# Design review: a nanobody against Protein E6 of human papillomavirus 38

Target, Protein E6: MELPKPQTVQQLSDKLTVPVEDLLLPCRFCNSFLTYIELREFDYKNLQLIWTQEDFVFACCSSCAYASAQYECQQFYELTVFGREIEQVEQQTIGLIVIRCQYCLKCLDLIEKLDICCSHQAFHKVRGNWKGRCRHCKAIE

Starting nanobody (both chains numbered sequentially as shown): QVQLQESGGGLVQAGGSLRLSCAASERISDIYFMGWYRQAPGKEREFVATIFGSGKTSYADSVKGRFTISRDNAKNTVYLQMNSLKPEDTAVYYCAAFLGIVDSGEDYWGQGTQVTVSS

Predicted complex (target, then binder):
Amino acid sequence: MELPKPQTVQQLSDKLTVPVEDLLLPCRFCNSFLTYIELREFDYKNLQLIWTQEDFVFACCSSCAYASAQYECQQFYELTVFGREIEQVEQQTIGLIVIRCQYCLKCLDLIEKLDICCSHQAFHKVRGNWKGRCRHCKAIE
Amino acid sequence: QVQLQESGGGLVQAGGSLRLSCAASERISDIYFMGWYRQAPGKEREFVATIFGSGKTSYADSVKGRFTISRDNAKNTVYLQMNSLKPEDTAVYYCAAFLGIVDSGEDYWGQGTQVTVSS
């Protein structure tokens, strides 16, 4: 029985029986190996590994994630809502709405989503997906 | 589906220059990033250069300072300007396009164009 390809750095580490600190995992876009910090952040952000048809595996470094996020927002912006308006648009509670950081692509946790709602900050719809600002990117205004 | 067509390869003397082109069937302004890869006989395919829609670029160490990747959204084309060519640059050069970063992305490849650098 063949298991699904690993989608996280931790799953890859487990499959290869190689500790995360020893992984040599290149960025798909710039070919630099991710640093140990970037490897840990990859899973924290809930990003997914990229598998080629030749079964090579790649990740995305922090610099390329920022560049991709900026491009996506510039090219595929759809609309902006504020606070809890997003729940009316999606007809879902905020906890069930997947939202990523517009700067670093981190998947927002519930506390981050609620903070945006309570402070009446923006959610942007980009390429069919919701973006907001995570706690780590607040200084980027 | 993205289709990619490379052109501009050929035979060139060491120290010479070539410009490769990659025409895309989709608007390249809608593609997150594109890149060039190469494969010499008996070797694995290797990264050469990449360009984001934002204009951010990255290069393999072996080509930094000699090769320049660029894009022309109006012509729907990505270019690789190759200067100061060396015999070790001899390879089939492939254009690639990558659509997703946070989802399982599909990569699309061209058919390749041969570059041969003679001594």
């Amino acid at each position: 029985m063949e298991l699904p390809k690993p989608q996280t750095v931790q799953q890859l580490s487990d499959k290869l029986t190689v500790p995360v600190e020893d992984l040599l995992l290149p960025c798909r876009f710039c070919n630099s190996f991710l640093t140990y910090i970037e490897l840990r952040e990859f899973d924290y952000k809930n990003l997914q590994l990229i598998w080629t048809q030749e079964d090579f595996v790649f990740a995305c470094c922090s610099s390329c994630a920022y560049a991709s996020a900026q491009y996506e927002c510039q090219q595929f912006y759809e609309l902006t809502v504020f606070g809890r308006e997003i729940e009316q648009v999606e007809q879902q509670t905020i906890g069930l709405i997947v939202i990523r950081c517009q700067y670093c692509l981190k998947c927002l946790d519930l506390i981050e989503k609620l903070d945006i709602c309570c402070s009446h900050q923006a959610f942007h719809k980009v390429r069919g997906n919701w973006k907001g600002r995570c706690r780590h990117c607040k200084a980027i205004e | 589906q993205v289709q990619l067509q490379e052109s501009g390869g050929g035979l060139v003397q060491a120290g010479g220059s070539l410009r490769l082109s990659c025409a895309a069937s989709e608007r390249i302004s809608d593609i997150y990033f594109m890149g060039w890869y190469r494969q010499a006989p008996g070797k694995e395919r290797e990264f050469v250069a990449t360009i984001f829609g934002s204009g951010k670029t990255s290069y393999a160490d072996s080509v930094k300072g000699r090769f320049t990747i660029s894009r022309d959204n109006a012509k729907n084309t990505v270019y690789l300007q190759m200067n100061s060519l060396k015999p070790e640059d001899t390879a089939v050069y492939y254009c690639a396009a990558f659509l997703g970063i946070v989802d399982s992305g599909e990569d699309y490849w061209g058919q390749g164009t041969q570059v041969t650098v003679s001594s």

Nothing was measured in the lab; every structure and outcome here was a computational prediction.

## 1. S58W and F98W

Of the starting nanobody and its S58W/F98W mutant, the better predicted binder was the mutant. In CDR2, W58 gave up serine's hydrogen bond to the backbone of target C30 but packed against both C30 and C64. In CDR3, W98 kept the contact with target R28 and added target F29, which binder F52 stopped touching. Broader nonpolar coverage plausibly helped, though neither mutation was tested alone. This mutant became the working design.

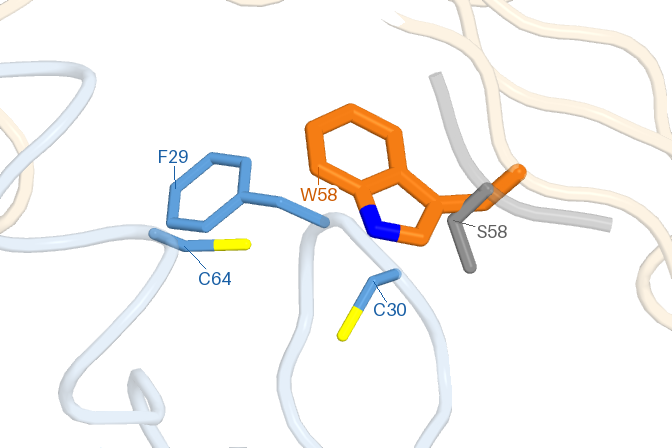
S58W beside target F29, C30 and C64, with the old side chain gray, the new one orange and target residues blue. These views use one predicted model apiece and draw its polar contacts as dashes; only those that persist from model to model count as bonds in the text.

## 2. V102M and D107Y

Grafting V102M and D107Y onto the working design greatly loosened its predicted grip, and both were discarded. In CDR3, V102 had rested against target L105, while D107 had formed a salt bridge with target R28. The mutant could not be placed reliably, so its contacts were unknown. Tyrosine lacks the charge for that bridge, a plausible cost that could not be separated from the methionine's effect.

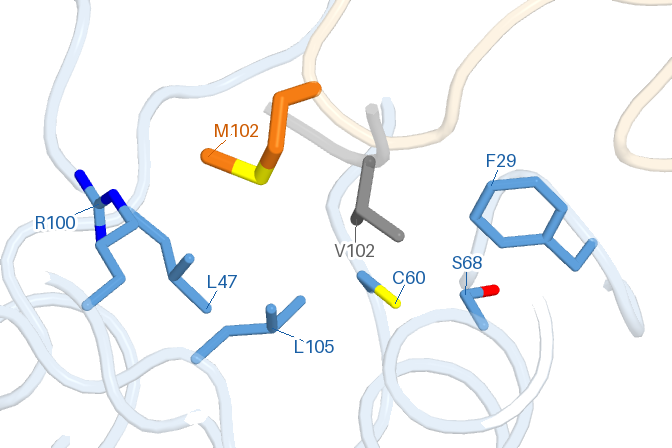
V102M with target residues including L47, R100 and L105.

## 3. D30E and G53M

D30E and G53M probably produced looser predicted binding than the working design had, and were not kept. In CDR1, E30 preserved aspartate's packing against target F76 and its backbone hydrogen bond to target R127. In CDR2, M53 lay against target Y71, which glycine had only grazed. Binder Y32 meanwhile left Y71 and switched its hydrogen bond from target E72 to R127, so the new packing may have come at the expense of existing contacts.

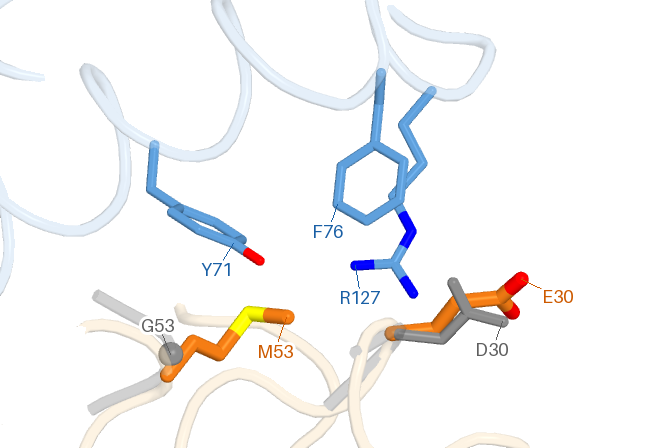
D30E and G53M with target Y71, F76 and R127.

## 4. Y32F and W58N

Where Y32F and W58N were made, predicted affinity fell, so the working design stood. Without the hydroxyl, F32 in CDR1 lost the hydrogen bond to target E72. It also left target F76, kept S68 and Y71, and reached F29. Binder N58 still touched target C30 but no longer C64. Either the missing hydrogen bond or the smaller, polar side chain at 58 could have accounted for the decline.

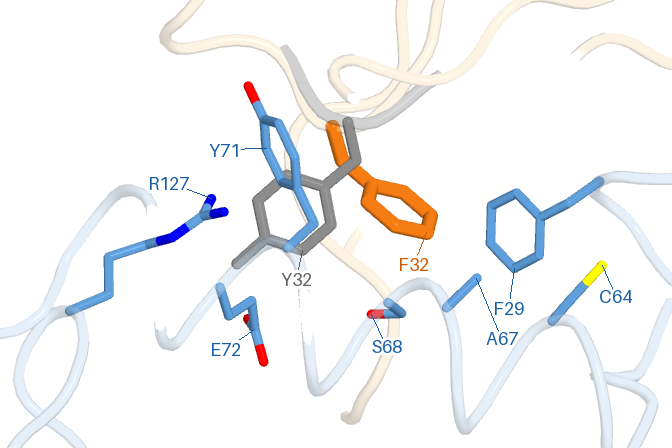
Y32F with target residues including F29, S68, Y71 and E72.

## 5. V102L

With V102L in place, the binder roughly matched the working design in predicted affinity. The longer CDR3 side chain kept its contact with target L105 and extended to target R100. That extra packing brought no clear benefit in this setting, and valine stayed.

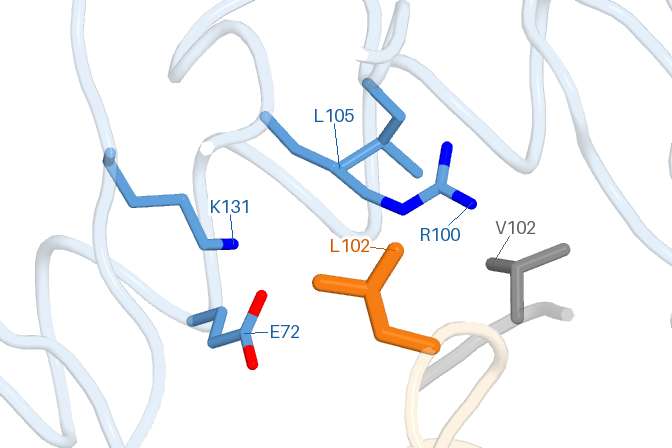
V102L with target E72, R100, L105 and K131, the old binder laid onto the new pose.

## 6. S29M and W58V

Between the working design and the S29M/W58V mutant, the working design was by far the better predicted binder and was retained. S29 in CDR1 had hydrogen-bonded to target Y71 through its backbone, and binder W58 had covered target C30 and C64. The mutant gave no dependable binding arrangement. Methionine could in principle make the same backbone bond, whereas valine offers much less surface than tryptophan, making W58V the likelier, though unproven, cause.

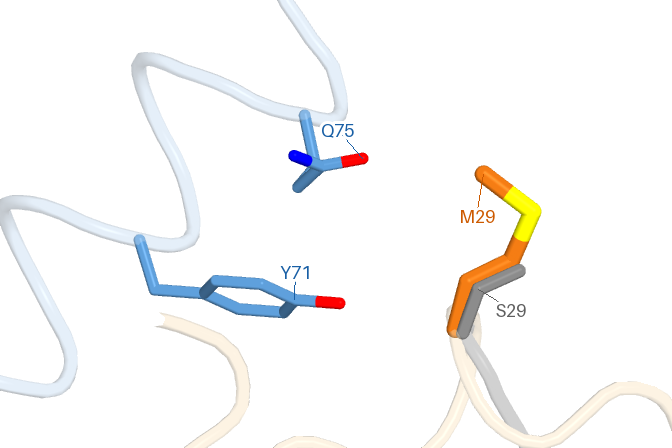
S29M with target Y71 and Q75.

## 7. L99D and D103Y

Adding L99D and D103Y to CDR3 left the predicted grip about the same, and neither was adopted. Binder D103 had lacked a steady partner, but Y103 packed against target R100 and L105 and hydrogen-bonded to N129 and K131. Binder D99 lost leucine's backbone hydrogen bond to target R127, which gained a salt bridge with binder D30. Binder W98 traded target R28 for I50, and binder S29 lost its bond to target Y71. Gains and losses may have cancelled.

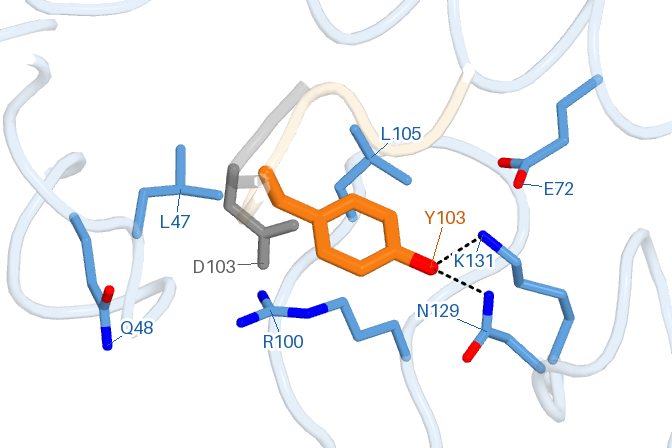
D103Y with target residues including R100, L105, N129 and K131.

## 8. Y32F and W98I

Y32F and W98I produced predicted binding about equivalent to that of the working design, which stayed as it was. Binder F32 only brushed target Y71, giving up tyrosine's contacts with S68, E72 and F76. Binder I98 held target F29 but not R28. The pose shifted, and the backbones of binder D30 and I31 bonded to target Y71 in place of binder S29. The Y32 contacts therefore seemed dispensable, at least alongside I98.

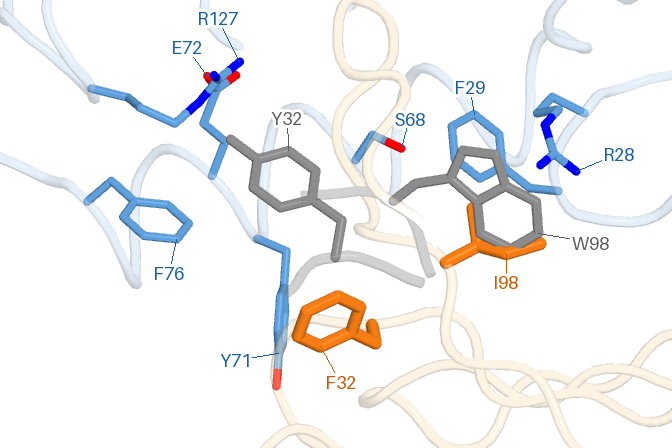
Y32F and W98I with target residues including R28, F29, Y71 and E72.

## 9. W98I and L99P

Where W98I and L99P were made, predicted affinity climbed sharply, and both entered the working design. Binder I98 packed against target R28 and F29, as tryptophan had. Binder P99 lost the backbone hydrogen bond to target R127 and only skimmed F29, so these local contacts did not explain the gain.

The pose shifted, however. Binder D30 now packed against and hydrogen-bonded to target Y71, and binder I31 met target E72, while the backbone bonds from binder S29 and D30 to target Y71 and R127 disappeared. Proline restricts the backbone and may have held CDR3 in a better-fitting shape. W98I had brought no gain when paired with Y32F, but L99P was never tried alone, so the credit belonged to the pair.

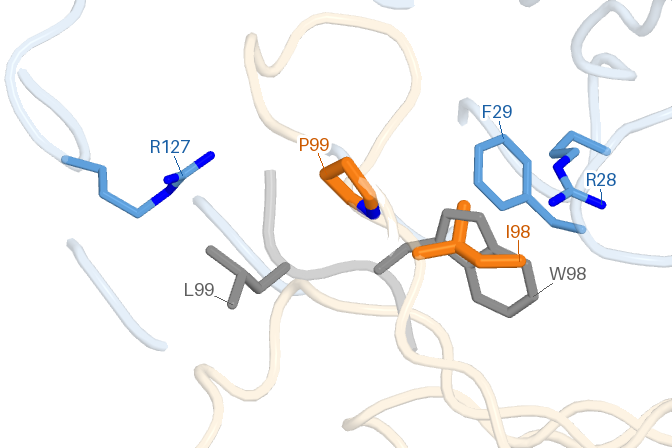
W98I and L99P with target R28, F29 and R127.

## 10. G100L

With G100L in place, the binder was predicted to underperform the working design, so glycine stayed. G100 in CDR3 had hardly touched target F29, whereas leucine packed against target F29, C64, A67 and S68 and made a backbone hydrogen bond to S68. The pose moved, separating binder D30 from target Y71 and binder I31 from target E72. Glycine's small size or backbone freedom may have been what allowed the earlier fit.

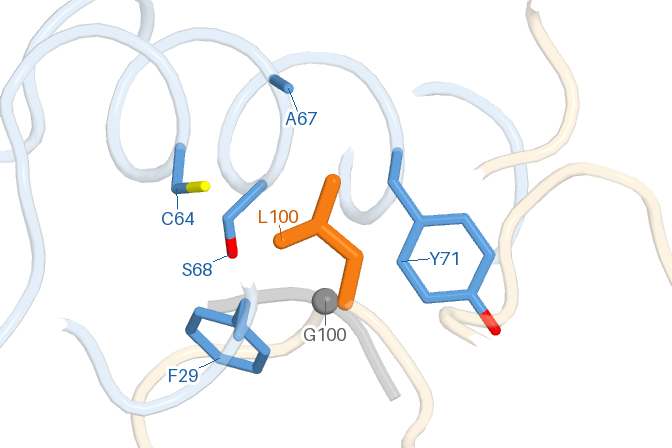
G100L with target F29, C64, A67, S68 and Y71, the old binder laid onto the new pose.

## 11. D30L

Of the working design and the D30L mutant, neither was clearly the better predicted binder, and aspartate was kept. Binder D30 had packed against and hydrogen-bonded to target Y71, while leucine made only glancing contact with Y71 and F76. Binder I31 also came away from target E72 and R127. These CDR1 contacts appeared to contribute little, suggesting that their loss alone had not explained the G100L result.

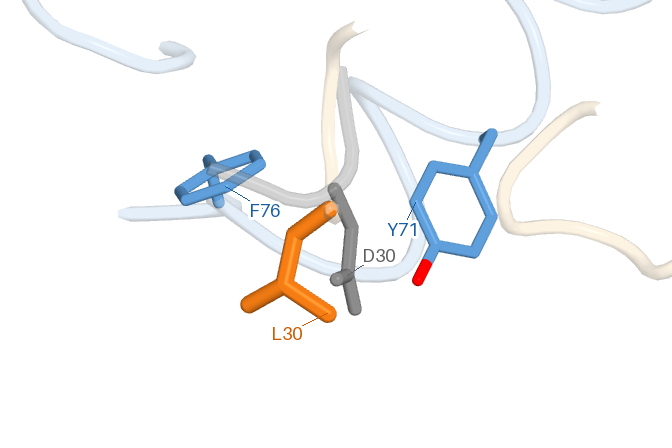
D30L with target Y71 and F76.

## 12. I31Y and I101Y

Grafting I31Y and I101Y onto the working design severely weakened its predicted grip, and both were dropped. I101 in CDR3 had sat in a hydrophobic pocket formed by target F29, F42, L47, I50 and C60. Tyrosine lost F42, reached target L105 and added hydrogen bonds to target Q48 and S68. Binder Y31 kept target E72 but exchanged R127 for S68 and F76. The pocket may have been ill suited to a larger ring with a polar tip, although I31Y could also have contributed.

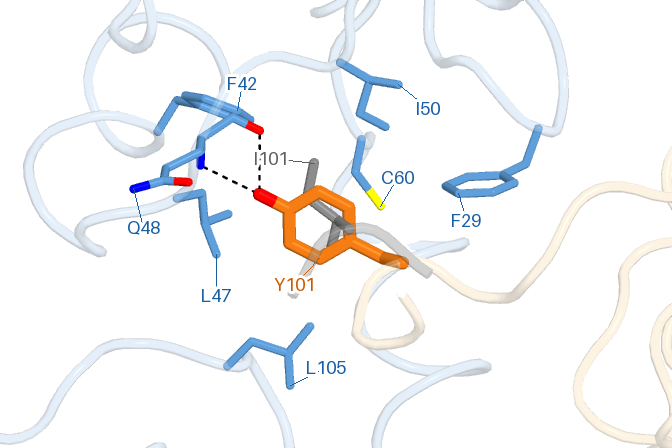
I101Y with target F29, F42, L47, Q48, I50, C60 and L105.

## 13. G53F and I98Q

Compared with the working design, G53F and I98Q produced far looser predicted binding and were rejected. Binder G53 had lain just within reach of target Y71, and binder I98 had packed against target R28 and F29. No trustworthy pose emerged for the mutant. A polar amide beside the F29 ring or crowding near Y71 could each have been responsible.

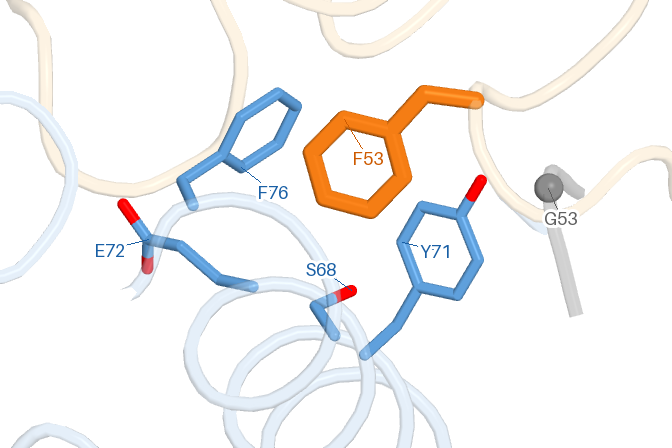
G53F with target S68, Y71, E72 and F76.

## 14. V102L

When V102L was made again, now alongside I98 and P99, predicted affinity rose, and leucine joined the working design. It kept valine's contacts with target R100 and L105 and added the nonpolar target L47. The gain came despite lost hydrogen bonds from binder T50 and K56 to target F29 and S63, respectively. In mutant 5 the same leucine had not reached L47 and had made little difference, so the intervening change of pose had probably put its extra length to use.

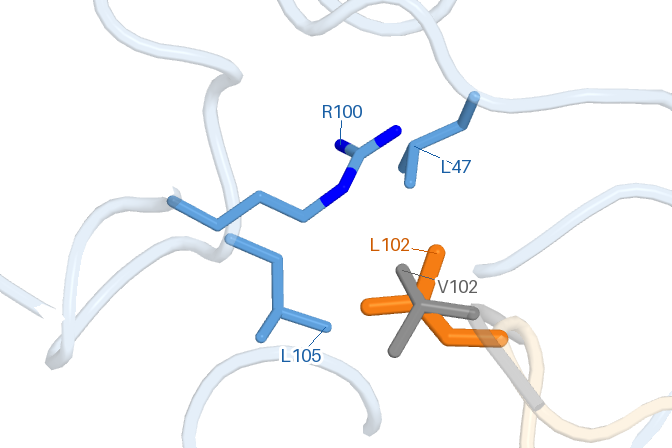
V102L with target L47, R100 and L105.

## 15. G53W and I101L

With G53W and I101L in place, the binder fell far below the working design in predicted affinity, and neither was carried forward. Binder L101 kept target F29 and C60 and touched L47, but lost F42 and I50, suggesting that shape mattered in this pocket as well as hydrophobicity. Binder W53 packed against target Y71 and Q74, while CDR1 switched to holding Y71 through backbone hydrogen bonds. Either the altered pocket fit or that rearrangement could have caused the drop.

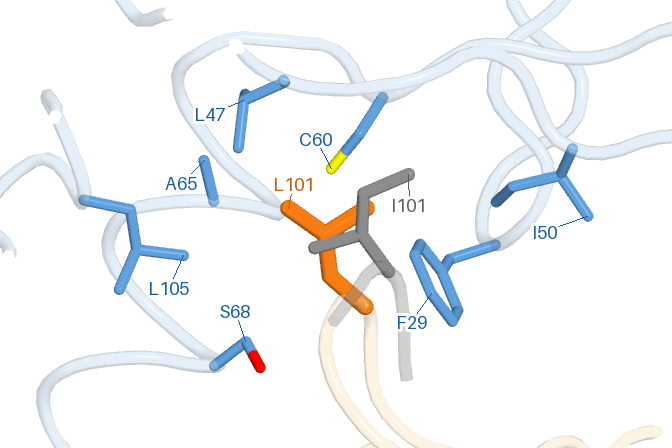
I101L with target residues including F29, L47, I50 and C60.

## 16. I31R and F33I

Between the working design and the I31R/F33I mutant, the prediction favored neither, and the working design stood. In CDR1, R31 gave up isoleucine's packing against target E72 and R127 and put a positive charge close to that arginine. Binder I33 kept target F29 but lost C64. New hydrogen bonds from binder S29 to target Y71 and from binder Y37 to target R28 may have offset these apparent costs.

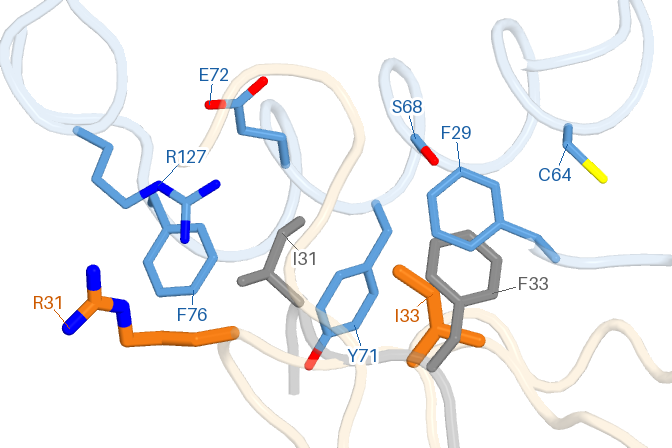
I31R and F33I with target residues including F29, C64, E72 and R127.

## 17. F52L and W58T

Introducing F52L and W58T into CDR2 greatly loosened the predicted grip, and both were set aside. Binder F52 had covered target A67, S68 and Y71, and binder W58 had covered target C30, C64 and A67. The mutant's position on the target was too uncertain to interpret. Removing both aromatic rings plausibly stripped much of the packing from this largely helical surface.

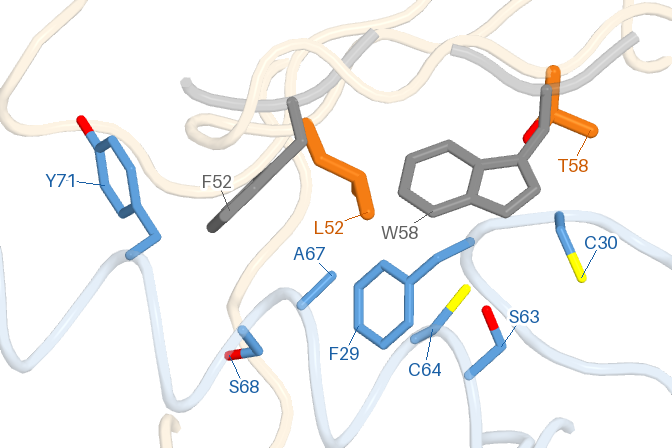
F52L and W58T with target residues including C30, C64, A67, S68 and Y71.

## The final design and what the predictions favored

The best design was mutant 14, which carried S58W, F98I, L99P and V102L. It was predicted to bind far better than the starting nanobody, with a confidently modelled interface.

Final sequence: QVQLQESGGGLVQAGGSLRLSCAASERISDIYFMGWYRQAPGKEREFVATIFGSGKTWYADSVKGRFTISRDNAKNTVYLQMNSLKPEDTAVYYCAAIPGILDSGEDYWGQGTQVTVSS

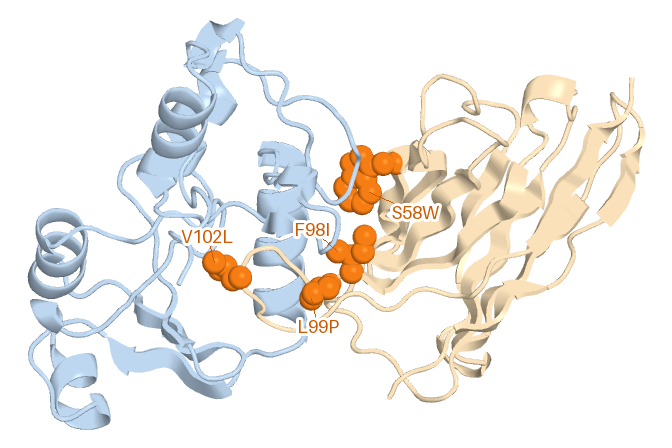
The whole final complex, with the target pale blue, the binder pale orange and side chains that differ from the start as orange spheres.

The predictions favored a mostly nonpolar CDR3 fitted around target F29. Binder I98 lay against target R28 and F29, followed by proline at 99 and glycine at 100. Binder I101 occupied the pocket of target F29, F42, I50 and C60, and binder L102 reached target L47, R100 and L105. That leucine helped only once I98 and P99 were present, so a neutral mutation was worth revisiting after the pose changed. Binder D103 and D107 formed salt bridges with target R127 and R28, respectively, though neither bridge was tested in isolation.

In CDR2, the favored side chains were aromatic: F52 against target A67, S68 and Y71, and W58 against target C30, C64 and A67. The binder's framework F47 covered target C30 and N31 but was never varied. CDR1 was more permissive, with some substitutions at each of binder positions 30 to 33 leaving predicted binding about the same.

The predictions argued against leucine at binder position 100. They also disfavored every mutant that shrank W58, put bulk at G53, replaced I101, made position 98 polar or removed the charge of D107, although each of those changes came with a second mutation. Added contacts were no guarantee of improvement, and how a side chain fitted the overall pose appeared to matter more.